Designing an antibody against a curlin repeat protein

How does an antibody grip a surface whose strands offer mostly small or greasy side chains, while the loops beside them mix charges, amides and glycines? The strands call for close packing, and any polar group buried in the loops needs a partner to replace the water it loses. This is the problem posed by our target, a curlin associated repeat-containing protein from Rhizobium. Every structure and outcome here comes from computation, not measurement.

Target sequence: MSTRTLLFSAAFALVSTAAFAGGNVSVTSQSGNGNVSAIGQVGHGNFAGIGQVGKGNYGQSIQTGRDNISATAQFGKNNQSYTTQAGRDNLSATVQFSHGNYSETTQSGKNNTSVTVQH

Starting antibody Fv: VH: QVQLVESGPALVKPTQTLTLTCSFSGFSLSIDEMIVSWIRQPPGKALEWLALIIGGVIKYYSSSLKTRLTISKDTSKSQVVLTMTNMDPVDTATYYCARGPTRTGNYYDDSELWGRGTLVTVSS VL: QPVLTQPPSASGTPGQRVTISCSGSSSNSGLRRLSWYQQVPGTAPKLLIYGYDSRPSGVPDRFSGSKSATSASLAISGLQSEDEADYYCAAIHTSYGIEVVFGGGTKLTVL

A model of the two together, with the target as the first chain:
């Protein structure tokens, strides 16, 4: 089991609480240098996680509405990820490896699912 | 189309480690855009979720079983692998793998595909 | 940890409408993207409804899902003998990480 995978999963689990009924949850984990994460949540029950390992990665999640789920994992250097969800029950997962990758995900409506992996 | 088949031992002894493999028919690149789950069902009982893997790297586990479970992707074989340590007779169940919604070329498939399941019996 | 509660059984006659409920142990807090599954005995489960009310391609429109303030429901209209199966609700819970929770299942008998 890789250290990156265990760290991401463990950090994610340890921050979550059962008391977030109607609230929003954000979880960030950063390892390395110069990584930046930004999470904006307006509404209820939204969940956003951003995990970064490496240098200079930028991860952003913007959620408006309810019960949206976003998960972002960046491994490497200078990867950029932008996730925007508007509506309800949308799910987005983004994984970036290596360096210089750019990802932009926009979901509007309900029950949309997106999974993006870049090498 | 993508087809899922679970494989592994039909019989394990208590305390042994179970390794199950979910094999995908099709191109390996589609597995990188999938949500793949493992679920089990003891005979005559309800479905119980075990773990999932998103994009081959984002992993989540059942909170009650997480110390015993490891999920991973083997890209070279288009497979998702579940390992469960310290098996006990109460772990006797049919084990399923399942794939959530995914892209297939230029199309979005909002269906969910399950394997046929594999029965694992834990007994001396 | 939330529990999804379903009636253990339900029944109906051909042509009728049957509903199966699914409720959380608390105010449905923390549960998201509730889905419904059909399992014909001896087979793998099949997704019928996701996100409370969305139906994937290939599922007949006589299957429908809905949400109220306290529960979710699966409705089967025009009941047919092949609808005799076990039905499970499932949802995503995010309070201790992401995990999937299944209900206990409902055995539907077509009389």
């Amino acid at each position: 089991m890789s250290t990156r995978t265990l760290l991401f999963s463990a950090a994610f689990a340890l921050v979550s609480t059962a008391a977030f009924a109607g609230g929003n949850v954000s979880v960030t984990s950063q390892s390395g240098n110069g990584n930046v994460s930004a999470i904006g949540q307006v509404g209820h029950g939204n969940f956003a996680g951003i995990g970064q390992v490496g240098k200079g990665n930028y991860g952003q999640s913007i959620q408006t509405g309810r019960d949206n789920i976003s998960a972002t994992a960046q491994f490497g250097k200078n990867n950029q990820s932008y996730t925007t969800q508007a509506g309800r029950d949308n799910l987005s997962a983004t994984v970036q490896f290596s360096h210089g990758n750019y990802s932009e995900t926009t979901q509007s409506g309900k029950n949309n699912t997106s999974v993006t992996v870049q090498h | 189309q993508v087809q899922l088949v679970e494989s592994g031992p039909a019989l394990v002894k208590p305390t042994q480690t179970l390794t199950l493999t979910c094999s995908f028919s099709g191109f390996s690149l589609s597995i990188d855009e999938m949500i793949v789950s493992w679920i089990r069902q003891p005979p005559g009982k309800a479905l119980e979720w075990l773990a999932l893997i998103i994009g081959g790297v984002i992993k989540y586990y059942s909170s009650s079983l997480k110390t015993r479970l490891t999920i991973s992707k083997d890209t070279s074989k288009s497979q998702v692998v579940l390992t469960m340590t310290n098996m006990d007779p109460v772990d006797t169940a049919t084990y399923y793998c399942a794939r959530g919604p995914t892209r297939t070329g230029n199309y979005y498939d909002d269906s969910e595909l399950w394997g046929r399941g594999t029965l694992v019996t834990v007994s001396s | 940890q939330p529990v999804l509660t379903q009636p253990p059984s339900a029944s109906g006659t051909p042509g009728q409408r049957v509903t199966i409920s699914c409720s959380g142990s608390s105010s449905n807090s923390g549960l998201r993207r509730l889905s419904w599954y059909q399992q014909v005995p001896g087979t793998a489960p099949k997704l019928l409804i996701y996100g409370y009310d969305s139906r994937p391609s290939g599922v007949p429109d006589r299957f429908s899902g809905s949400k109220s303030a306290t529960s979710a429901s699966l409705a089967i209209s025009g009941l047919q003998s092949e609808d005799e199966a076990d039905y499970y609700c499932a949802a995503i819970h995010t309070s201790y990480g992401i995990e999937v929770v299944f209900g206990g299942g409902t055995k539907l008998t077509v009389l």

Numbering runs sequentially along each chain. Antibody residues are always marked heavy or light, and unmarked residues belong to the target. At the start, heavy CDR-H2 lies across A71, A73, A93 and V95, while light CDR-L1 and CDR-L2 meet the loops bearing D67, D89 and N111. Each trial mutates the best design so far, the incumbent.

Trial 1 pairs heavy I35V with light R32E. Heavy I35 rests on V115, and light R32 forms a salt bridge with D67 and a hydrogen bond to the G45 backbone. Introduced into the incumbent, the pair produces a large loss in predicted binding. No reliable pose emerges. A glutamate probably repels D67, though the smaller valine may also contribute.

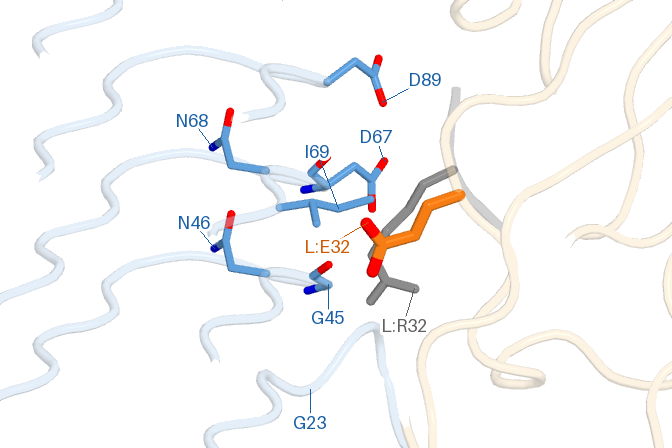
Light R32E near target G45 and D67, with the old side chain gray, the new one orange and target residues blue. Only one of the repeated predictions is pictured each time, with dashes for its possible hydrogen bonds; only those that persist from model to model count as bonds in the text.

Trial 2 makes heavy I35P and heavy Y108N, replacing residues that touch V115 and T113, respectively. The antibody ends up binding far worse in the prediction and cannot be placed with confidence. Proline may distort the backbone, or the aromatic ring may be missed.

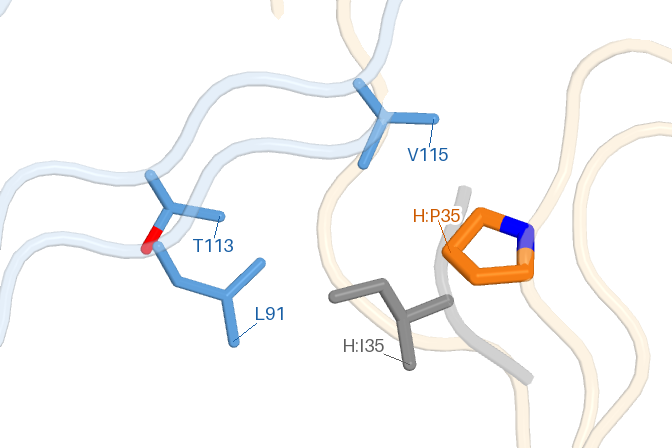
Heavy I35P near target L91, T113 and V115.

Trial 3 combines heavy I35Y, heavy I58R, light S29K and light Y96H. Heavy I35 meets V115, and heavy I58 covers F8, A71, A73 and V95. Light S29 has no stable contact, and light Y96 grazes A13 and S16. Predicted binding is greatly diminished, leaving no dependable structure. Burying arginine on a nonpolar patch is one plausible cause.

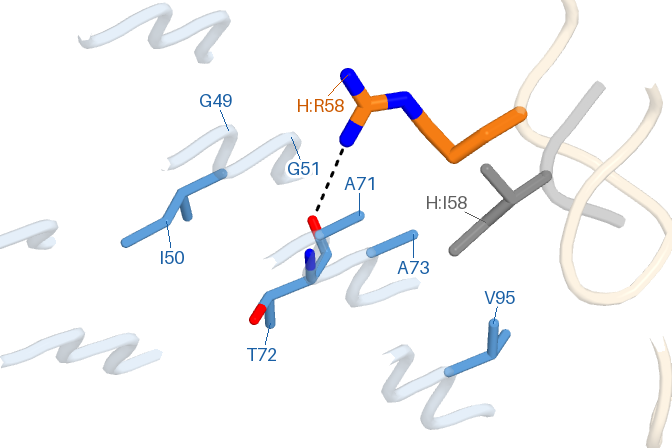
Heavy I58R near target A71, A73 and V95.

Trial 4 tests light R33T and light I98P. Light R33 hydrogen-bonds with D89, N112 and T113 and lies against L91, while light I98 touches F47. The computed call is strongly unfavorable, and the pose is again uncertain. Threonine is probably too short to maintain that network, but proline could also disturb CDR-L3.

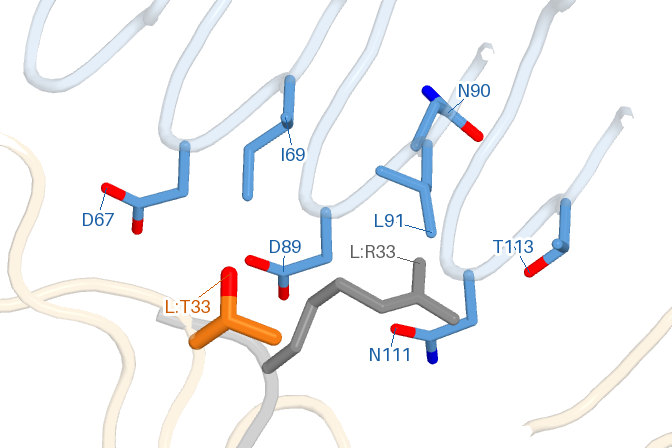
Light R33T near target D89, L91 and T113.

Trial 5 introduces heavy R103L and light Y96R. Heavy R103 has no lasting partner, and light Y96 only brushes A13 and S16. Together they produce a gain in predicted binding, and both enter the incumbent. The leucine also lacks a steady contact, the new arginine skims V27 and F47, and heavy CDR-H2 loses contacts with T5, F8 and V115. The contacts do not explain this gain.

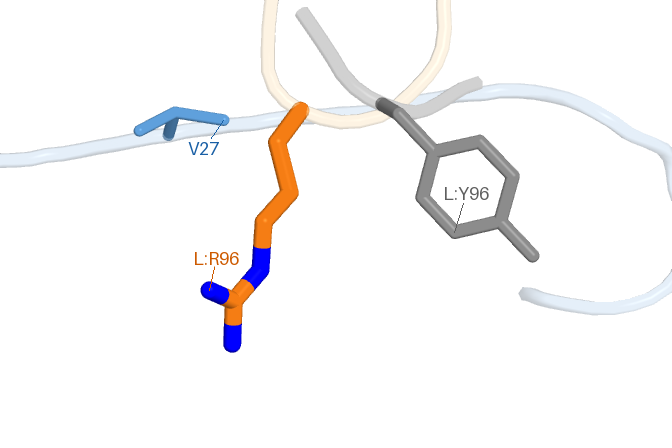
Light Y96R near target V27, with the old binder laid onto the new pose.

Trial 6 is heavy G55L, at a glycine just within reach of V95 and V117. The modelled antibody ends up binding far worse, with no trustworthy pose. This lone mutation suggests that the position lacks room for leucine or needs a backbone shape that glycine adopts easily.

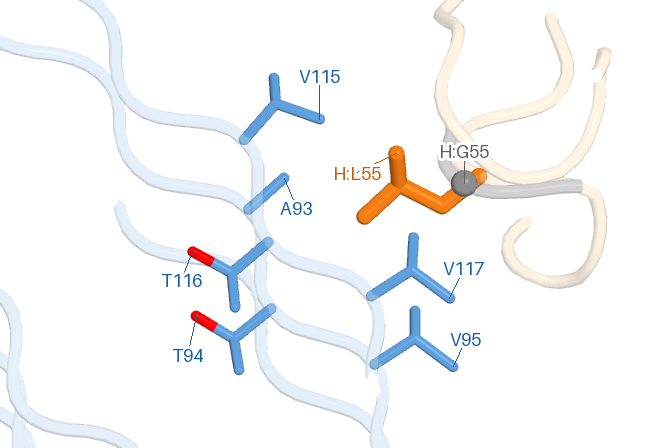
Heavy G55L near target V95, V115 and V117.

Trial 7 makes light R32K, replacing the arginine that engages G45 and D67. Predicted binding is enhanced, and the mutation is kept. Lysine retains the hydrogen bond to the G45 backbone and lies against D67 and I69, without the salt bridge. Its slimmer tip may fit better while keeping a positive charge near the acidic loop.

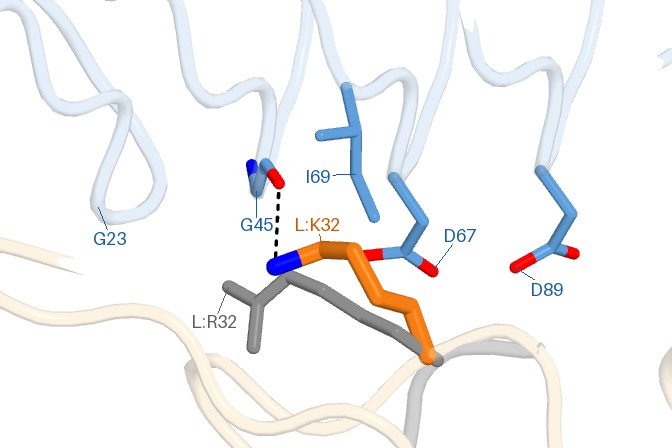
Light R32K near target G45, D67 and I69.

Trial 8 joins heavy T104L to light I92R. The heavy T104 backbone hydrogen-bonds to T113, and light I92 sits against I69. The predicted effect is strongly unfavorable. Leucine scarcely reaches T113, while arginine still meets I69. A charge on that hydrophobic residue may be costly, perhaps compounded by the lost bond.

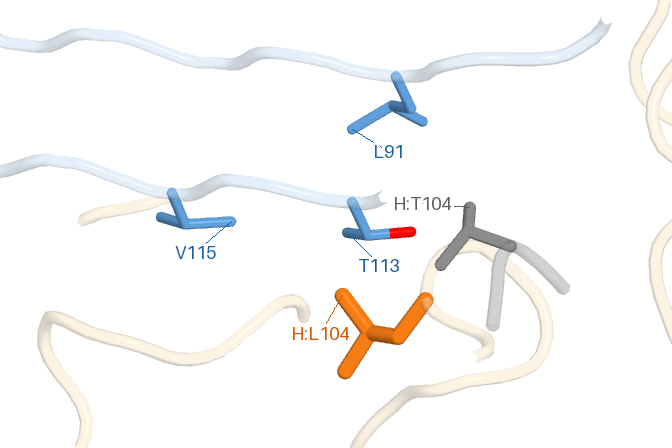
Heavy T104L near target L91, T113 and V115.

Trial 9 is light T94R, at a threonine resting on F47. It produces no net change in predicted binding, so the incumbent stays. Arginine reaches F20 and hydrogen-bonds to the G23 backbone, but heavy T104 loses its bond to T113. Gains and losses may cancel.

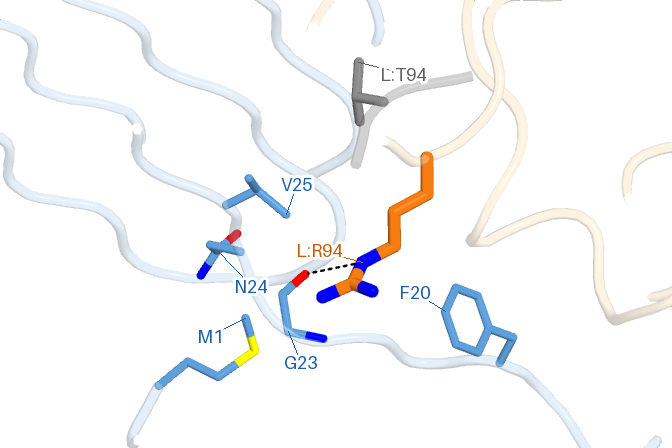
Light T94R near target F20 and G23, with the old binder laid onto the new pose.

Trial 10 makes heavy G105L and light S54L. The glycine backbone hydrogen-bonds to T113, and the serine to N111. The antibody is predicted to bind worse. Each leucine touches the same partner without the bond, light Y50 leaves N111, and light G51 and light D53 release R88. Nonpolar bulk is probably a poor substitute for hydrogen bonding here.

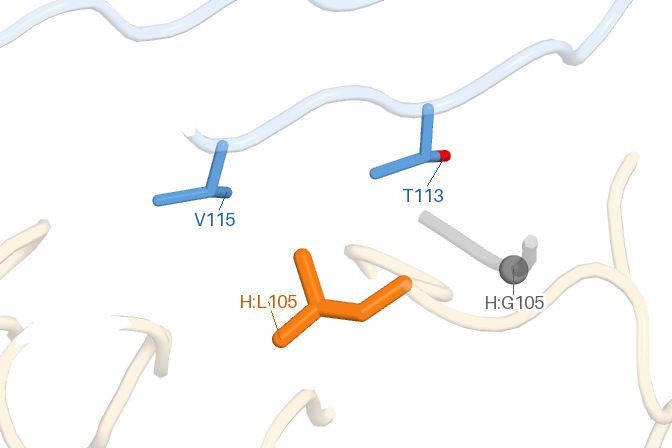
Heavy G105L near target T113 and V115, with the old binder laid onto the new pose.

Trial 11 combines heavy I58M, heavy G100L, light H93R and light T94R. Heavy I58 covers A71, A73 and V95, light T94 touches F47, and the others have no stable contacts. Computed binding is enhanced, and all four mutations join the incumbent.

The pose shifts. Heavy M58 lies on A71 and T72, heavy L100 has no steady partner, and light R93 grazes S16 and A18. Light R94 bonds to the A21 backbone and forms a salt bridge with D67, despite the nearby positive R66. Heavy Y60, heavy S63 and light R96 gain contacts with F12, S16 and F20, respectively. The light Y50 contact and the bonds to R88 disappear as in trial 10, so they seem dispensable. A broader hold on the target's N-terminal stretch may explain the gain, but no single mutation can take the credit.

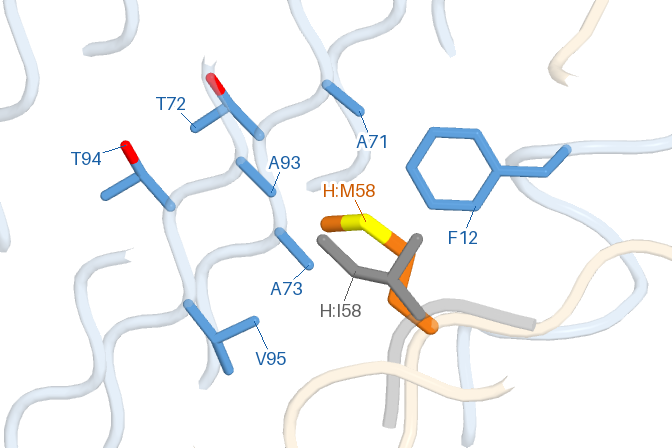
Heavy I58M near target A71, T72 and A73, with the old binder laid onto the new pose.

Trial 12 tests heavy Y60V, removing the ring that lies against F12. The computed call is strongly unfavorable. Valine finds no stable contact, the pose moves, heavy S63 leaves S16, and light R94 loses its salt bridge. The tyrosine may therefore help to set the antibody's overall orientation.

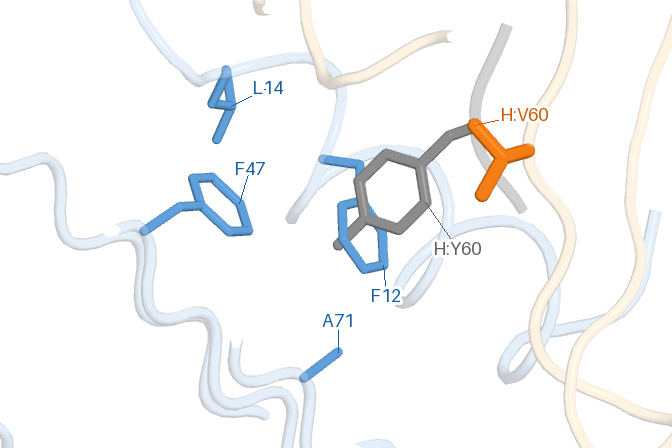
Heavy Y60V near target F12, L14 and F47.

Trial 13 brings heavy K59Y, heavy Y107W, light R33K and light R94Y. Heavy K59 brushes F8 and F12, heavy Y107 touches T113, light R33 links D89, N112 and T113, and light R94 holds A21 and D67. The set produces a large loss in predicted binding. In a shifted pose, heavy Y59 meets T5, heavy W107 has no steady partner, and light Y94 spreads over V25, G45, N46, F47 and I69 without the salt bridge. Light K33 still bonds to D89, but no longer to N112 or T113. The added packing apparently fails to repay the lost polar interactions.

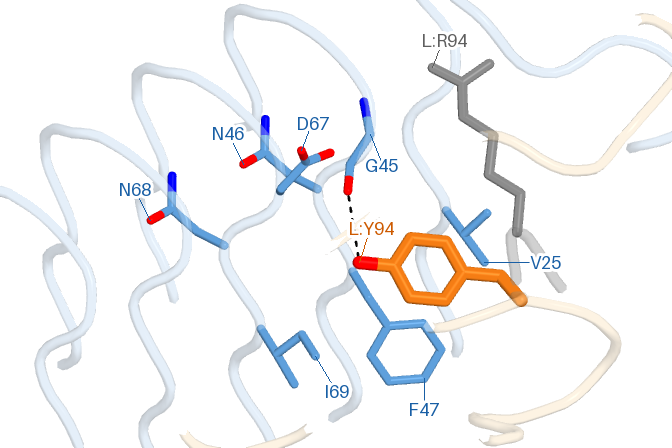
Light R94Y near target G45, F47 and D67, with the old binder laid onto the new pose.

Trial 14 pairs heavy D32E with light G51T. The aspartate touches V117 and hydrogen-bonds to H119, and the glycine backbone bonds to N111. The modelled antibody ends up binding far worse. Both replacements still hydrogen-bond to those partners, and heavy M58 gains A73. However, heavy E32 lacks the V117 contact, light R33 loses N112, and heavy Y60 and heavy S63 leave F12 and S16. The extra bulk may nudge the wider interface out of alignment.

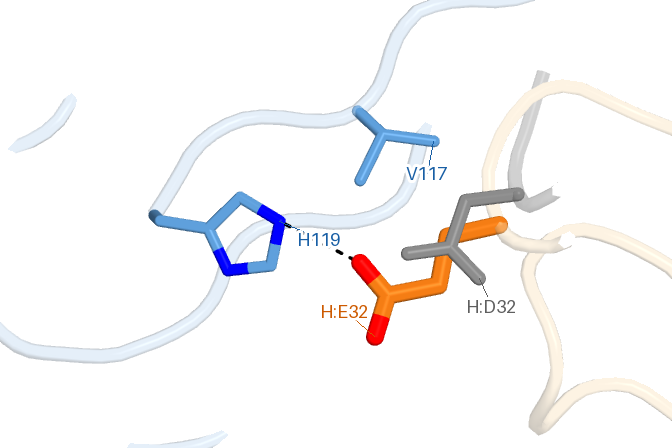
Heavy D32E near target V117 and H119.

Trial 15 is heavy Y107H, at the tyrosine lying on T113. Predicted binding is roughly preserved, and the incumbent stays. Histidine has no stable contact, and heavy Y60, heavy S63 and light R96 let go of F12, S16 and F20. The contacts do not explain this tolerance, which cautions against blaming trial 12 on the F12 contact alone.

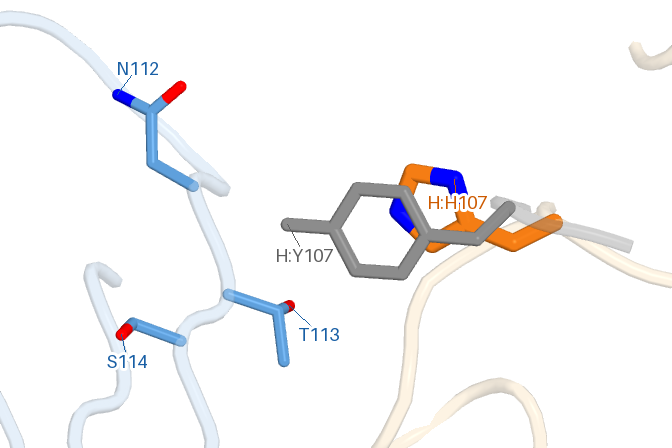
Heavy Y107H near target N112, T113 and S114.

The best design overall is the incumbent from trial 11, predicted to bind far better than the start and with a confidently modelled interface. It carries heavy I58M, heavy G100L, heavy R103L, light R32K, light H93R, light T94R and light Y96R.

Final antibody Fv: VH: QVQLVESGPALVKPTQTLTLTCSFSGFSLSIDEMIVSWIRQPPGKALEWLALIIGGVMKYYSSSLKTRLTISKDTSKSQVVLTMTNMDPVDTATYYCARLPTLTGNYYDDSELWGRGTLVTVSS VL: QPVLTQPPSASGTPGQRVTISCSGSSSNSGLKRLSWYQQVPGTAPKLLIYGYDSRPSGVPDRFSGSKSATSASLAISGLQSEDEADYYCAAIRRSRGIEVVFGGGTKLTVL

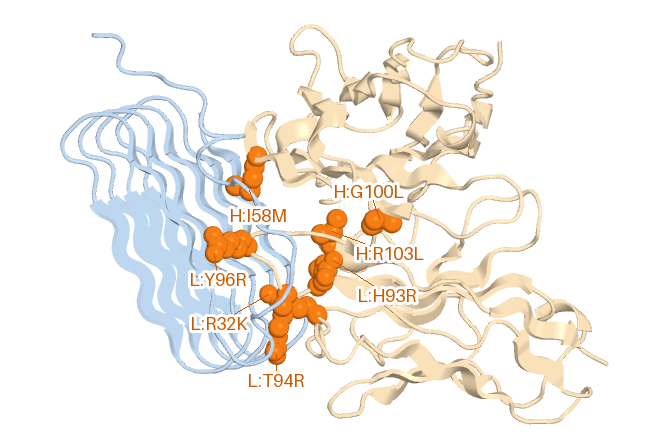
The whole final complex, with the target pale blue, the binder pale orange and side chains that differ from the start as orange spheres.

On this target's strands, the predictions favor nonpolar side chains: heavy I35 on V115, heavy I54 on A93, heavy V57 on F75 and V95, heavy M58 on A71, and light I92 and light I98 on I69. Single mutations support glycine over leucine at heavy 55 and tyrosine over valine at heavy 60, while heavy 107 tolerates histidine.

At the target's loops, the predictions favor long, positive hydrogen-bond donors: lysine at light 32 beside G45 and D67, and arginine at light 33 for D89, N112 and neighboring T113. Light R94 pairs with D67 in the best design, though alone its introduction is neutral. Acidic heavy D32 and light D53 meet H119 and K110.

With less certainty, because the mutations come in groups, the predictions disfavor an acid facing D67, arginine at heavy 58 or light 92, proline at contact positions, and added bulk where small residues hydrogen-bond to N111 and T113.